The target here is a DUF2750 domain-containing protein from Flavobacteriaceae, and the binder is an antibody Fv, made of a heavy and a light variable domain. Residues are numbered sequentially along each chain as shown.

Target: MIEKTEYLANKINQFIEKYGEVPPHWIFKPDSHPYSIFWRIGSGDEFCDCFYIWFEENCKTTEEKIDYFKKYNPPPRWLASVIDNIWDLEGWNEPFFDYTPYLKKLEELGFTGTSEYEQDLDDEKWLDKE

Starting design: VH: EVQLVESGGGLVQPGKSLKLSCEASGFPFSYNFMHWVRQAPGRGLESVAYINPDGSKAKYADAVKGRFTVSRDNAKNLLFLQMNILKSEDTAMYYCARMRPNRSYWGQGTMVTVSS VL: DIQMTQSPSSLPASLGDRVTINCQASQDIGDRLNWYQQKPGKAPKLLIYYASKLQDGVPSRFSGSGSGRDSSFTISSLESEDIGSYYCQQHSSSLATFGPGTKLEIK

The two are predicted to dock like this:
């Protein structure tokens, strides 16, 4: 559980002032990869703390989480993160986790790009990005 | 083109240590789970360990728990296997692998022989 | 740990034969099963994934089927280049396990 400090509360308020709510990762840092070290250090790590705190407070039901993510048209490479957040999964940290049934559920819910998930995730443009 | 190149194998006495390396290229190494798999001469394949992309989580086969440690250096695209308290049953070809359900890439292996 | 078995352990066969290798898991693994071929002195090669799906570049004479605890691998007409060892591998658990292998030999 991440402690909501006065510092983080102020940062969350800054996101709300700028975007109307705390936005998802690909809005905060366009052209980013979900597994980038960016999310574990500096401003990326701080964003993740702000997002998790805000998301837990504001998106409590599965339907609310779905509605939140649908507003932002997730890039295909981010769909696994969307799935994990909607259904409280840790598939990102399992070597053989199968997202296929969840990608099908997202498609039925109106998300796009589900067939491009692996192609975008493994795109050559990510070579040597770190 | 994906390449995985293992090194560090050799002849070692029981109870001693050896460290294997695997150099990766042709894919975003730091975004991938990496695996060590071994094969004793004339025997089948046995998973040894895996490590997650940032190196914070690893899992080991029961036969090597407490003796082997997997680690990685993402800045250098290197995967490691530290093998301590080696036993004769650890004699095997050791493969570095990137495994997914629908795709896998393997190195050519490095041979470790544990013999007095 | 999920235990994997294979039968037969050694399979002498003639060119052109239909060859079937069976694999059993100690618990239900759904379709989370792959088949690997290993030629002498080479690293393993993935042939079949998700029990029945053929990897790109793998000849159509290879096939797989099954789900749950029981799976099979078939070569419809054996060719000389198919000699080697064949392994099933479950990936239902985070540490994958392999079957003991089947050595395919010319009779």
């Amino acid at each position: 559980m991440i402690e909501k400090t006065e510092y983080l509360a102020n940062k969350i308020n800054q996101f709300i002032e700028k975007y109307g709510e705390v936005p998802p990762h690909w809005i905060f840092k366009p052209d980013s990869h979900p597994y980038s070290i960016f999310w574990r250090i500096g401003s990326g790590d701080e964003f993740c703390d702000c997002f998790y705190i805000w998301f837990e407070e504001n998106c409590k039901t599965t339907e609310e989480k779905i509605d939140y993510f649908k507003k932002y048209n997730p890039p295909p490479r981010w769909l696994a993160s969307v799935i994990d957040n909607i259904w409280d999964l840790e598939g990102w940290n399992e070597p053989f986790f199968d997202y296929t049934p969840y990608l099908k559920k997202l498609e039925e819910l109106g998300f796009t790009g589900t067939s491009e998930y692996e192609q975008d995730l493994d795109d050559e443009k990510w070579l040597d990005k770190e | 083109e994906v390449q995985l190149v293992e090194s560090g194998g050799g002849l070692v006495q029981p109870g001693k240590s050896l460290k294997l390396s695997c150099e990766a290229s042709g894919f975003p190494f730091s975004y991938n789970f990496m695996h060590w798999v071994r094969q004793a001469p004339g025997r089948g394949l046995e998973s040894v360990a895996y490590i997650n992309p940032d190196g914070s989580k690893a899992k080991y086969a029961d036969a090597v728990k407490g003796r082997f440690t997997v680690s990685r250096d993402n800045a250098k695209n290197l995967l490691f296997l530290q093998m301590n308290i080696l036993k004769s049953e650890d004699t095997a070809m050791y493969y570095c692998a990137r495994m997914r359900p629908n795709r896998s890439y393997w190195g050519q292996g490095t041979m470790v022989t544990v013999s007095s | 740990d999920i235990q994997m078995t294979q039968s037969p352990s050694s399979l002498p066969a003639s060119l052109g034969d239909r060859v079937t290798i069976n694999c059993q898991a100690s618990q239900d693994i759904g379709d989370r099963l792959n088949w690997y071929q290993q030629k002498p002195g080479k690293a393993p090669k993935l042939l079949i994934y998700y029990a029945s799906k053929l990897q790109d570049g793998v000849p159509s004479r290879f096939s797989g089927s099954g789900s749950g605890r029981d799976s099979s691998f078939t070569i419809s007409s054996l060719e000389s280049e198919d000699i080697g060892s064949y392994y099933c591998q479950q990936h239902s658990s985070s540490l994958a396990t392999f079957g003991p292998g089947t050595k395919l030999e010319i009779k």

In the starting design, heavy CDR-H1 lies against a patch made of target H33, Y35, S36, W126 and E130. Y31 covers most of that patch, and P28 packs on W126 beside it. F33, H35 and Y50 of the heavy chain turn toward the target's 92–98 loop, where P95 is a shared contact. Charged side chains frame these greasy ones: heavy D54 pairs with target R40, K57 with E94, and R98 and R100 with D122. The light chain covers the far end of the loop. Its R32 and Y50 meet D98, while H91, S94 and A96 rest on F96 and P95.

Every structure and every outcome below is computed: a structure prediction model scores the interface, and no experiment has confirmed any of it. Each design changes the template, meaning the best design so far, and replaces it only if it is predicted to do better.

What happens if the big CDR-H1 tyrosine is removed while the light chain gains some grease, with heavy Y31G and light S94L? The pair is predicted to destabilize the complex, so the template stays as it is. Y31 packs on target H33, Y35, S36 and W126 and hydrogen-bonds to E130; G31 only grazes Y35. L94 still packs on P95, as S94 does. The whole pose shifts, and the salt bridges from heavy D54 to R40 and from K57 to E94 disappear. Glycine has no side chain to fill the space under an aromatic ring, which probably contributes to the loss.

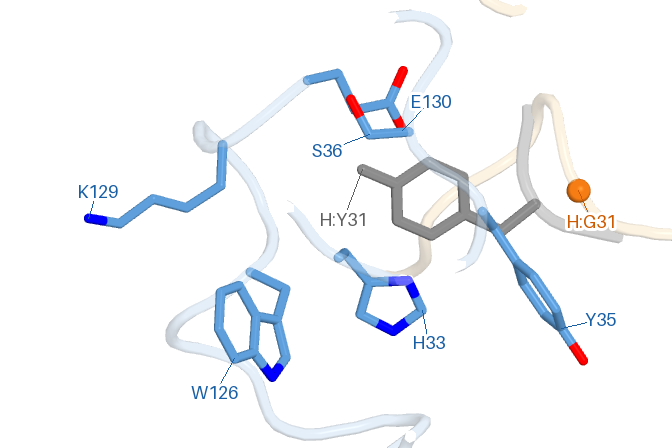
Heavy Y31→G, with the old side chain in gray, the new one in orange and target residues H33, Y35, S36, W126, K129 and E130 in blue. These views use one predicted model apiece and draw its polar contacts as dashes; the text counts only contacts that most of the models share.

Can one extra methyl group in CDR-L3 matter, as in light S93T? This edit is predicted to stabilize the complex, and it joins the template. The contacts offer little explanation: S93 only brushes target F96, and T93 does the same. Any benefit may be indirect, perhaps through the shape of the loop, but the model's contacts do not show it.

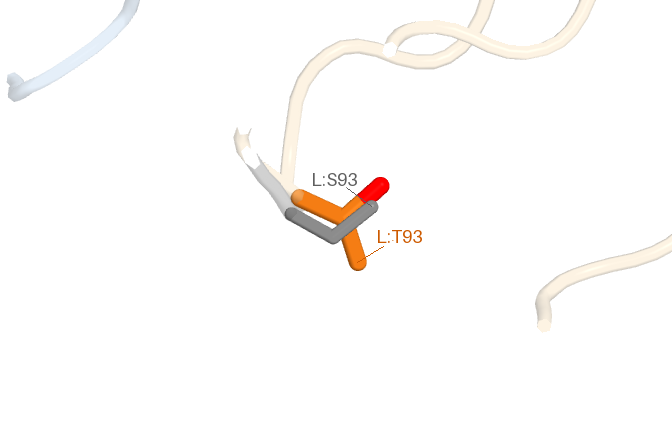
Light S93→T, with no target residue close enough to be drawn.

What if heavy position 31 carries a negative charge instead of a ring, with Y31D? The model predicts that this edit strongly destabilizes the complex, and the template is kept. Y31 spreads over H33, Y35, S36 and W126 and hydrogen-bonds to target E130. For D31 the model finds no placement it trusts, so there are no new contacts to compare. A likely reason is charge: aspartate gives up the ring and puts a second acid near E130.

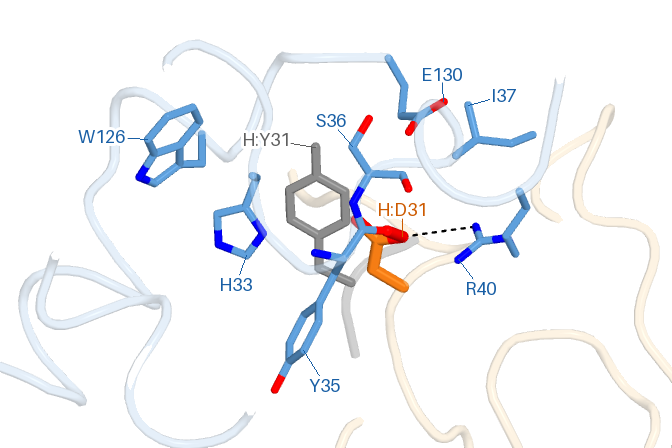
Heavy Y31→D, with target residues H33, Y35, S36, I37, R40, W126 and E130.

Does the light chain care which basic residue faces D98, or whether a small residue under F96 is slightly polar? Light R32K/A96S tests both, and together the edits are predicted to stabilize the complex, so both are carried forward. K32 in CDR-L1 keeps the packing and the salt bridge that R32 makes with target D98. In CDR-L3, S96 packs on F96 just as A96 does. Light D31 now sits close to D98, an unhelpful pairing of like charges. Because the main contacts are preserved, they do not explain the gain, and the two edits cannot be separated.

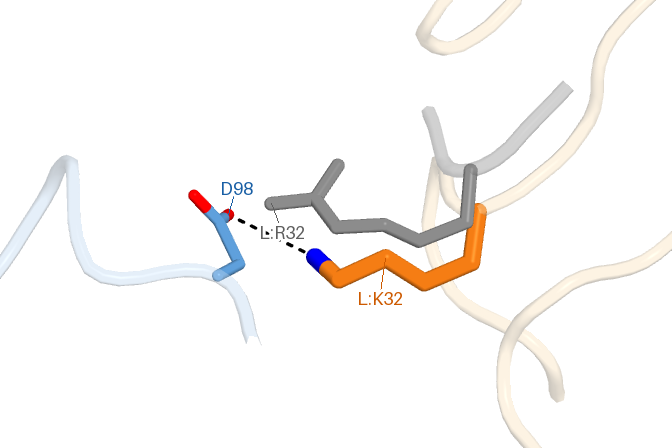
Light R32→K, with target residue D98.

Could a new salt bridge next door pay for a smaller residue at 31, as in heavy S30R/Y31S? The combination is predicted to strongly destabilize the complex, and the template is unchanged. S30 scarcely touches the target, whereas R30 packs on H33 and K129 and forms a salt bridge with E130. S31, however, keeps only the contact with Y35 out of everything Y31 holds. Farther away, heavy K57 loses its hydrogen bond to the backbone of N93 and its salt bridge with E94. One gained ion pair apparently does not make up for the lost aromatic surface and the disturbance around K57.

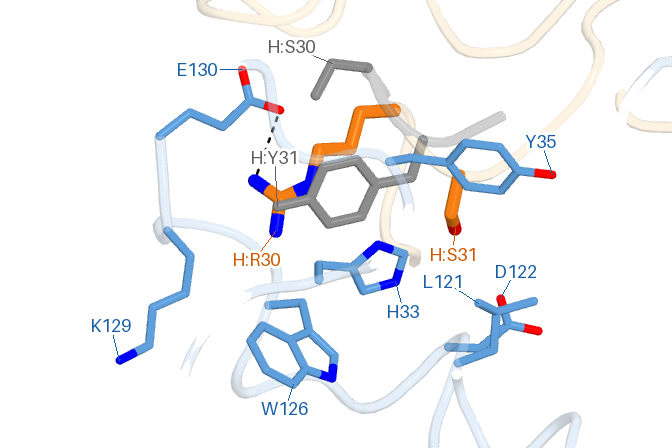
Heavy Y31→S and S30→R, with target residues H33, Y35, L121, D122, W126, K129 and E130.

What if CDR-L3 gains a tyrosine and gives back its threonine, through light S92Y/T93S? This design is predicted to destabilize the complex, so T93 remains in the template. Neither S92 nor Y92 holds a steady contact with the target, and residue 93 grazes F96 in either form. The contacts do not explain the drop. It does agree with the earlier predicted gain from T93, though Y92 could equally be at fault.

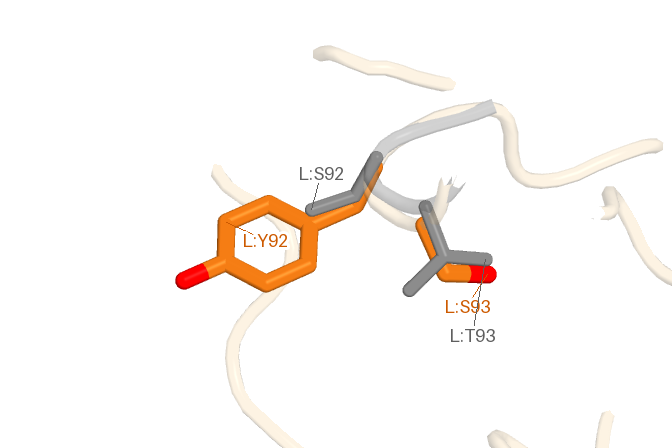
Light T93→S and S92→Y, with no target residue close enough to be drawn.

Can CDR-H1 trade its proline for leucine and its tyrosine for asparagine while CDR-L2 takes on a lysine? Heavy P28L/Y31N with light Y50K is predicted to strongly destabilize the complex, and the template stands. L28 keeps P28's packing on W126 and L127 and adds D122. N31 gains a hydrogen bond to H33 but otherwise packs only on Y35. Light Y50 both packs on and hydrogen-bonds to D98, while K50 hardly reaches it, despite its opposite charge. The small polar N31 probably cannot replace the tyrosine's broad packing, but three edits share this result.

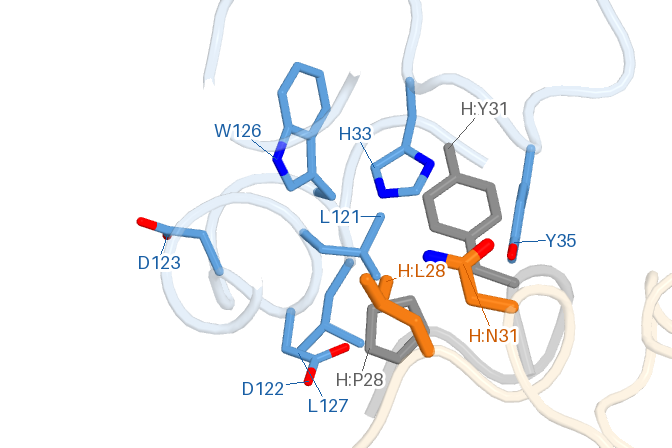
Heavy Y31→N and P28→L, with target residues H33, Y35, L121, D122, D123, W126 and L127.

Is a larger ring at heavy 33 welcome, with a histidine at 30 and a glycine in CDR-H3? Heavy S30H/F33W/P101G is predicted to strongly destabilize the complex, and none of it is kept. In the template, F33 packs on N93, E94 and P95, P101 packs on F96, and S30 barely meets Y35 and E130. The model places none of the three replacements with confidence, so their contacts cannot be read. Tryptophan may be too bulky for a spot that already suits phenylalanine, but the combined design cannot settle that.

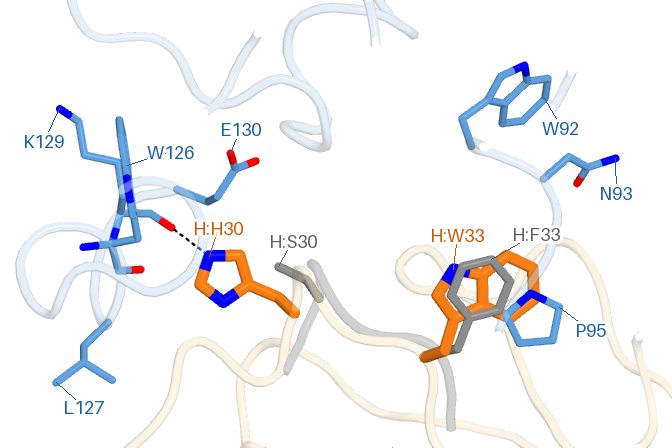
Heavy F33→W and S30→H, with target residues W92, N93, P95, W126, L127, K129 and E130.

What about a smaller greasy residue at 33, a phenylalanine in place of a CDR-H3 arginine, and a new arginine in the light chain? Heavy F33I/R98F with light S94R is predicted to strongly destabilize the complex, leaving the template in place. I33 keeps E94 and P95 but loses N93. R98 only just touches D122 in this template, and F98 finds no steady partner at all. R94 does well locally, packing on E94 and P95 and forming a salt bridge with E94. Meanwhile heavy D54 loses its salt bridge with R40. The new light-chain ion pair seems unable to offset losses across the heavy chain.

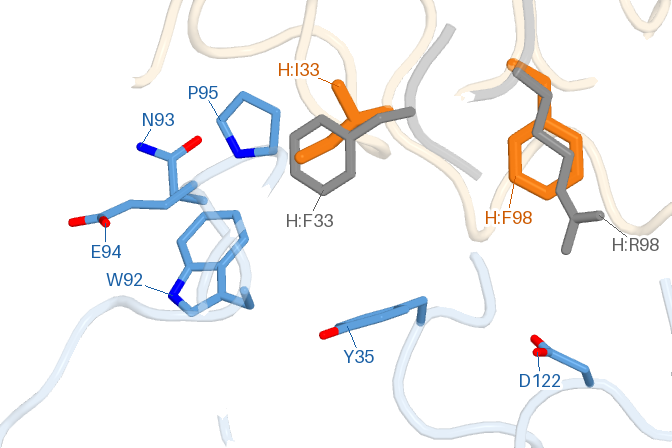
Heavy F33→I and R98→F, with target residues Y35, W92, N93, E94, P95 and D122.

Can the acid facing R40 be one carbon longer, while phenylalanines replace a CDR-H1 glycine and a CDR-H3 arginine? Heavy G26F/D54E/R100F is predicted to strongly destabilize the complex, and the template does not change. E54 still packs on R40 but loses the salt bridge that D54 makes. R100 has a salt bridge with D122, while F100 merely skims F96 and D122. F26 gets no closer to L127 than G26 does. An uncharged ring cannot pair with an acid, so R100F is a plausible contributor, though not an isolated one.

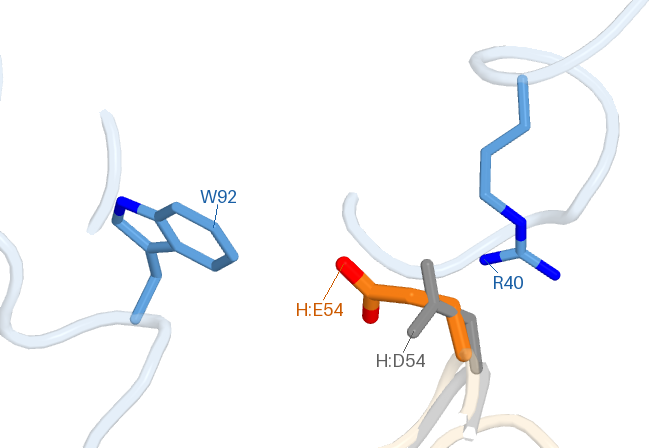
Heavy D54→E, with target residues R40 and W92.

If heavy 31 shrinks to alanine, can a lysine at 28 help, even with K57 cut back to threonine? Heavy P28K/Y31A/K57T is predicted to leave the stability of the complex about where it was, so the template is retained. A31 keeps only Y35 from the tyrosine's contacts. K28 holds on to W126, adds H33, and hydrogen-bonds to the backbone of W126 and K129. T57 hydrogen-bonds to N93 but gives up the salt bridge with E94. The new lysine contacts may compensate for what the other two positions lose.

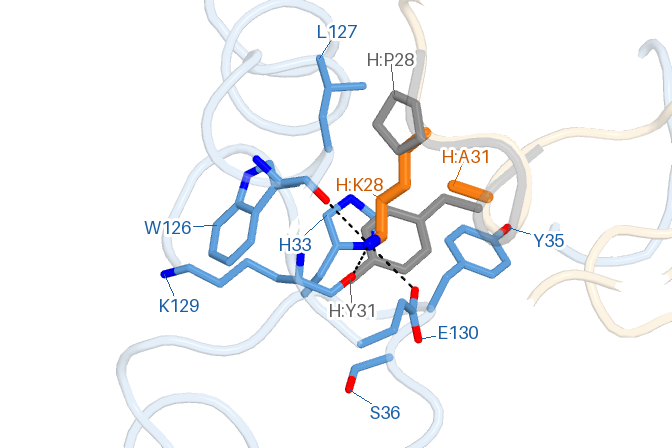
Heavy Y31→A and P28→K, with target residues H33, Y35, S36, W126, L127, K129 and E130.

Does a charge matter where nothing touches the target, as with light Q55K in CDR-L2? This single edit is predicted to destabilize the complex, and Q55 stays. Neither Q55 nor K55 has a steady target contact. The visible changes are distant: heavy D54 loses its salt bridge with R40, and P28 no longer packs on L127. How an edit at 55 would cause them is not clear from the contacts.

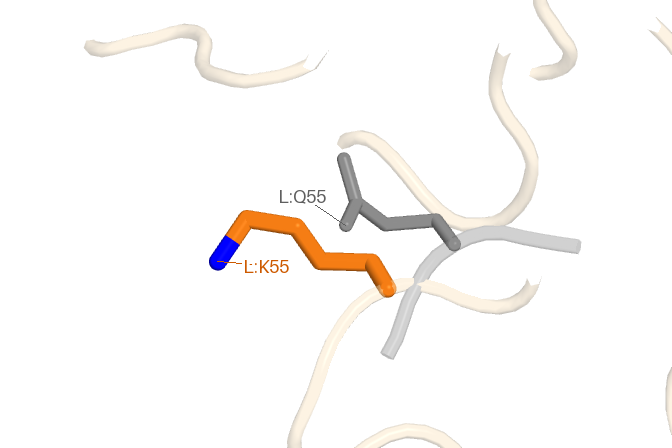
Light Q55→K, with no target residue close enough to be drawn.

Can a tryptophan at heavy 27 reach new surface while light 94 is trimmed to glycine? Heavy F27W with light S94G is predicted to strongly destabilize the complex, and the template holds. F27 barely meets L127, whereas W27 packs on D122, D123 and L127. On the light side, S94 packs on P95 and G94 hardly touches it. Two of the tryptophan's new neighbors are acids, poor company for a mostly greasy ring, which may be why the added contact does not pay.

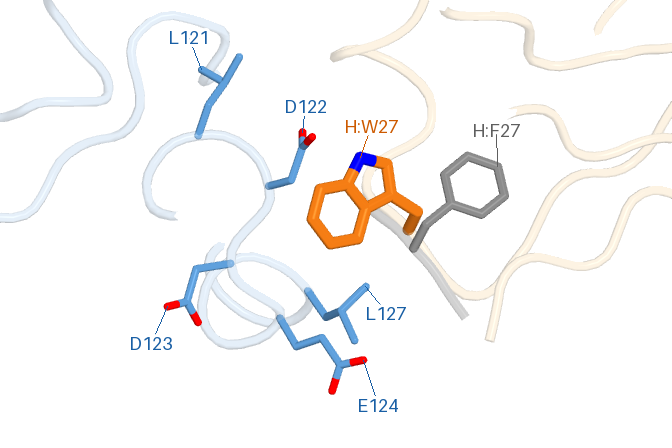
Heavy F27→W, with target residues L121, D122, D123, E124 and L127.

What if the light-chain acid near D98 is neutralized, alongside two edits away from the contact surface? Heavy A58T with light D31N/S92K is predicted to stabilize the complex, and all three edits enter the template. D31 sits close to target D98 with the same charge; N31 makes no steady contact and carries no charge. T58 and K92 touch the target no more than A58 and S92 do. Relief of the repulsion at D98 is a reasonable explanation, but the other two edits may also contribute.

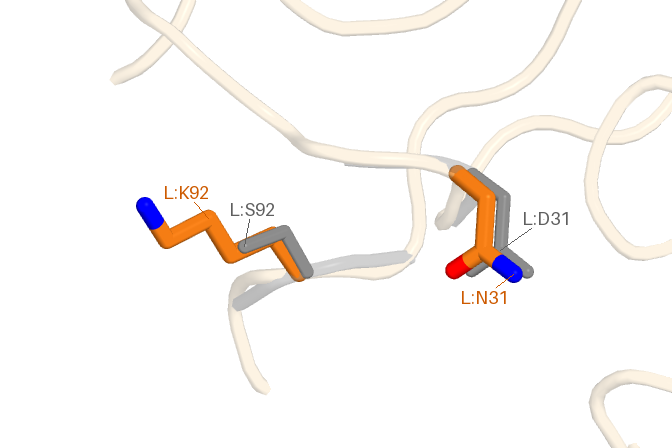
Light D31→N and S92→K, with no target residue close enough to be drawn.

Can the heavy-chain center turn polar, with F33N/Y50Q/D54Q? The model predicts that this design strongly destabilizes the complex, and the template keeps all three original residues. F33 packs on N93, E94 and P95, Y50 packs on P95, and D54 pairs with R40. None of the replacements gets a reliable placement. The design removes two aromatic rings and a charge at once, which fits a large loss without showing which matters most.

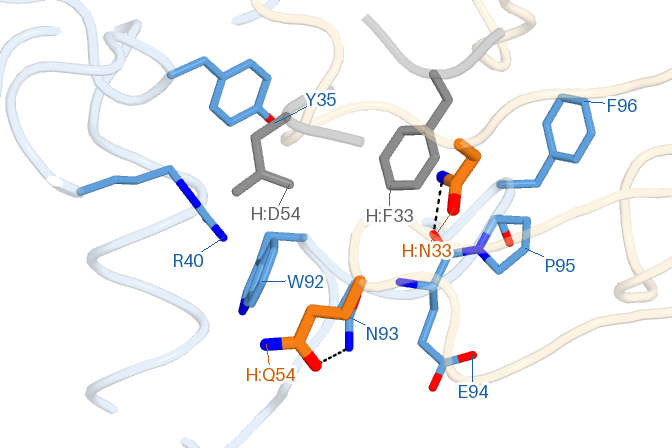
Heavy F33→N and D54→Q, with target residues Y35, R40, W92, N93, E94, P95 and F96.

Is leucine at heavy 28 acceptable when it is the only edit? P28L alone is predicted to strongly destabilize the complex, so P28 remains. L28 actually packs on W126 and adds L127. Elsewhere, though, Y31 loses W126, H35 loses P95 and P53 loses Y35. Proline is the more rigid residue, so the swap may loosen CDR-H1 and upset its neighbors.

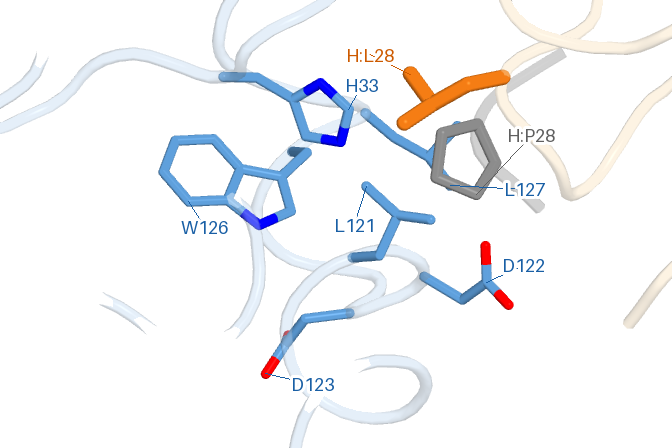
Heavy P28→L, with target residues H33, L121, D122, D123, W126 and L127.

Does the longer acid at 54 fare better with a valine, not a phenylalanine, at 26? Heavy G26V/D54E is predicted to destabilize the complex, and the template stays. This time E54 keeps both the packing and the salt bridge with R40, and V26 grazes L127 just as G26 does. The contacts give no clear reason for the loss. Valine may restrict a flexible glycine position, but that is only a guess.

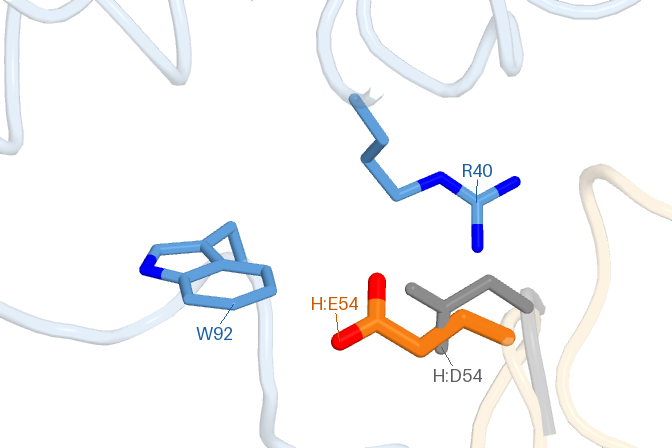
Heavy D54→E, with target residues R40 and W92.

The best design overall is therefore the template that carries heavy A58T and light D31N/R32K/S92K/S93T/A96S. It is predicted to strongly stabilize the complex relative to the starting design, and its predicted interface is confident.

Final design: VH: EVQLVESGGGLVQPGKSLKLSCEASGFPFSYNFMHWVRQAPGRGLESVAYINPDGSKTKYADAVKGRFTVSRDNAKNLLFLQMNILKSEDTAMYYCARMRPNRSYWGQGTMVTVSS VL: DIQMTQSPSSLPASLGDRVTINCQASQDIGNKLNWYQQKPGKAPKLLIYYASKLQDGVPSRFSGSGSGRDSSFTISSLESEDIGSYYCQQHKTSLSTFGPGTKLEIK

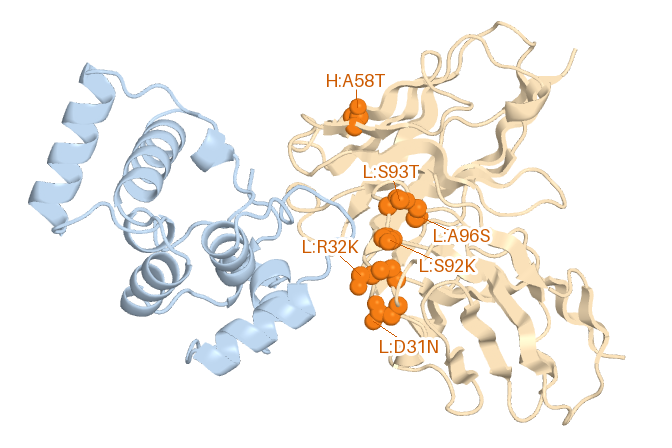
The whole final complex, with the target in pale blue, the binder in pale orange and the side chains that differ from the start as orange spheres.

What does this target want from a binder? The predictions favor a heavy chain that puts aromatic surface on two places. Y31 serves the H33, Y35 and W126 patch: aspartate alone is strongly unfavorable there, and glycine, serine and asparagine appear only in losing combinations. Alanine holds level alongside P28K and K57T, so the tyrosine is preferred but perhaps not essential. F33 and Y50 serve the loop around P95, and every design that replaces either one is predicted to lose, always with other edits present.

Position 28 favors proline. Leucine is harmful by itself even though it touches more of the target, while lysine is tolerated in one combination. Extra contact is not enough if neighboring residues lose theirs.

Charge should complement the target. The predictions favor aspartate at heavy 54 facing R40, arginines at 98 and 100 facing D122, and a basic residue at light 32 facing D98. An acid near D98 or E130 is best avoided. Heavy K57 pairs well with E94, though threonine appears in the design that holds level.

In the light chain, small residues suit positions 94 and 96, beside P95 and F96, and threonine is favored at 93. Residues that never touch the target still deserve care, since light Q55K alone is predicted to do harm.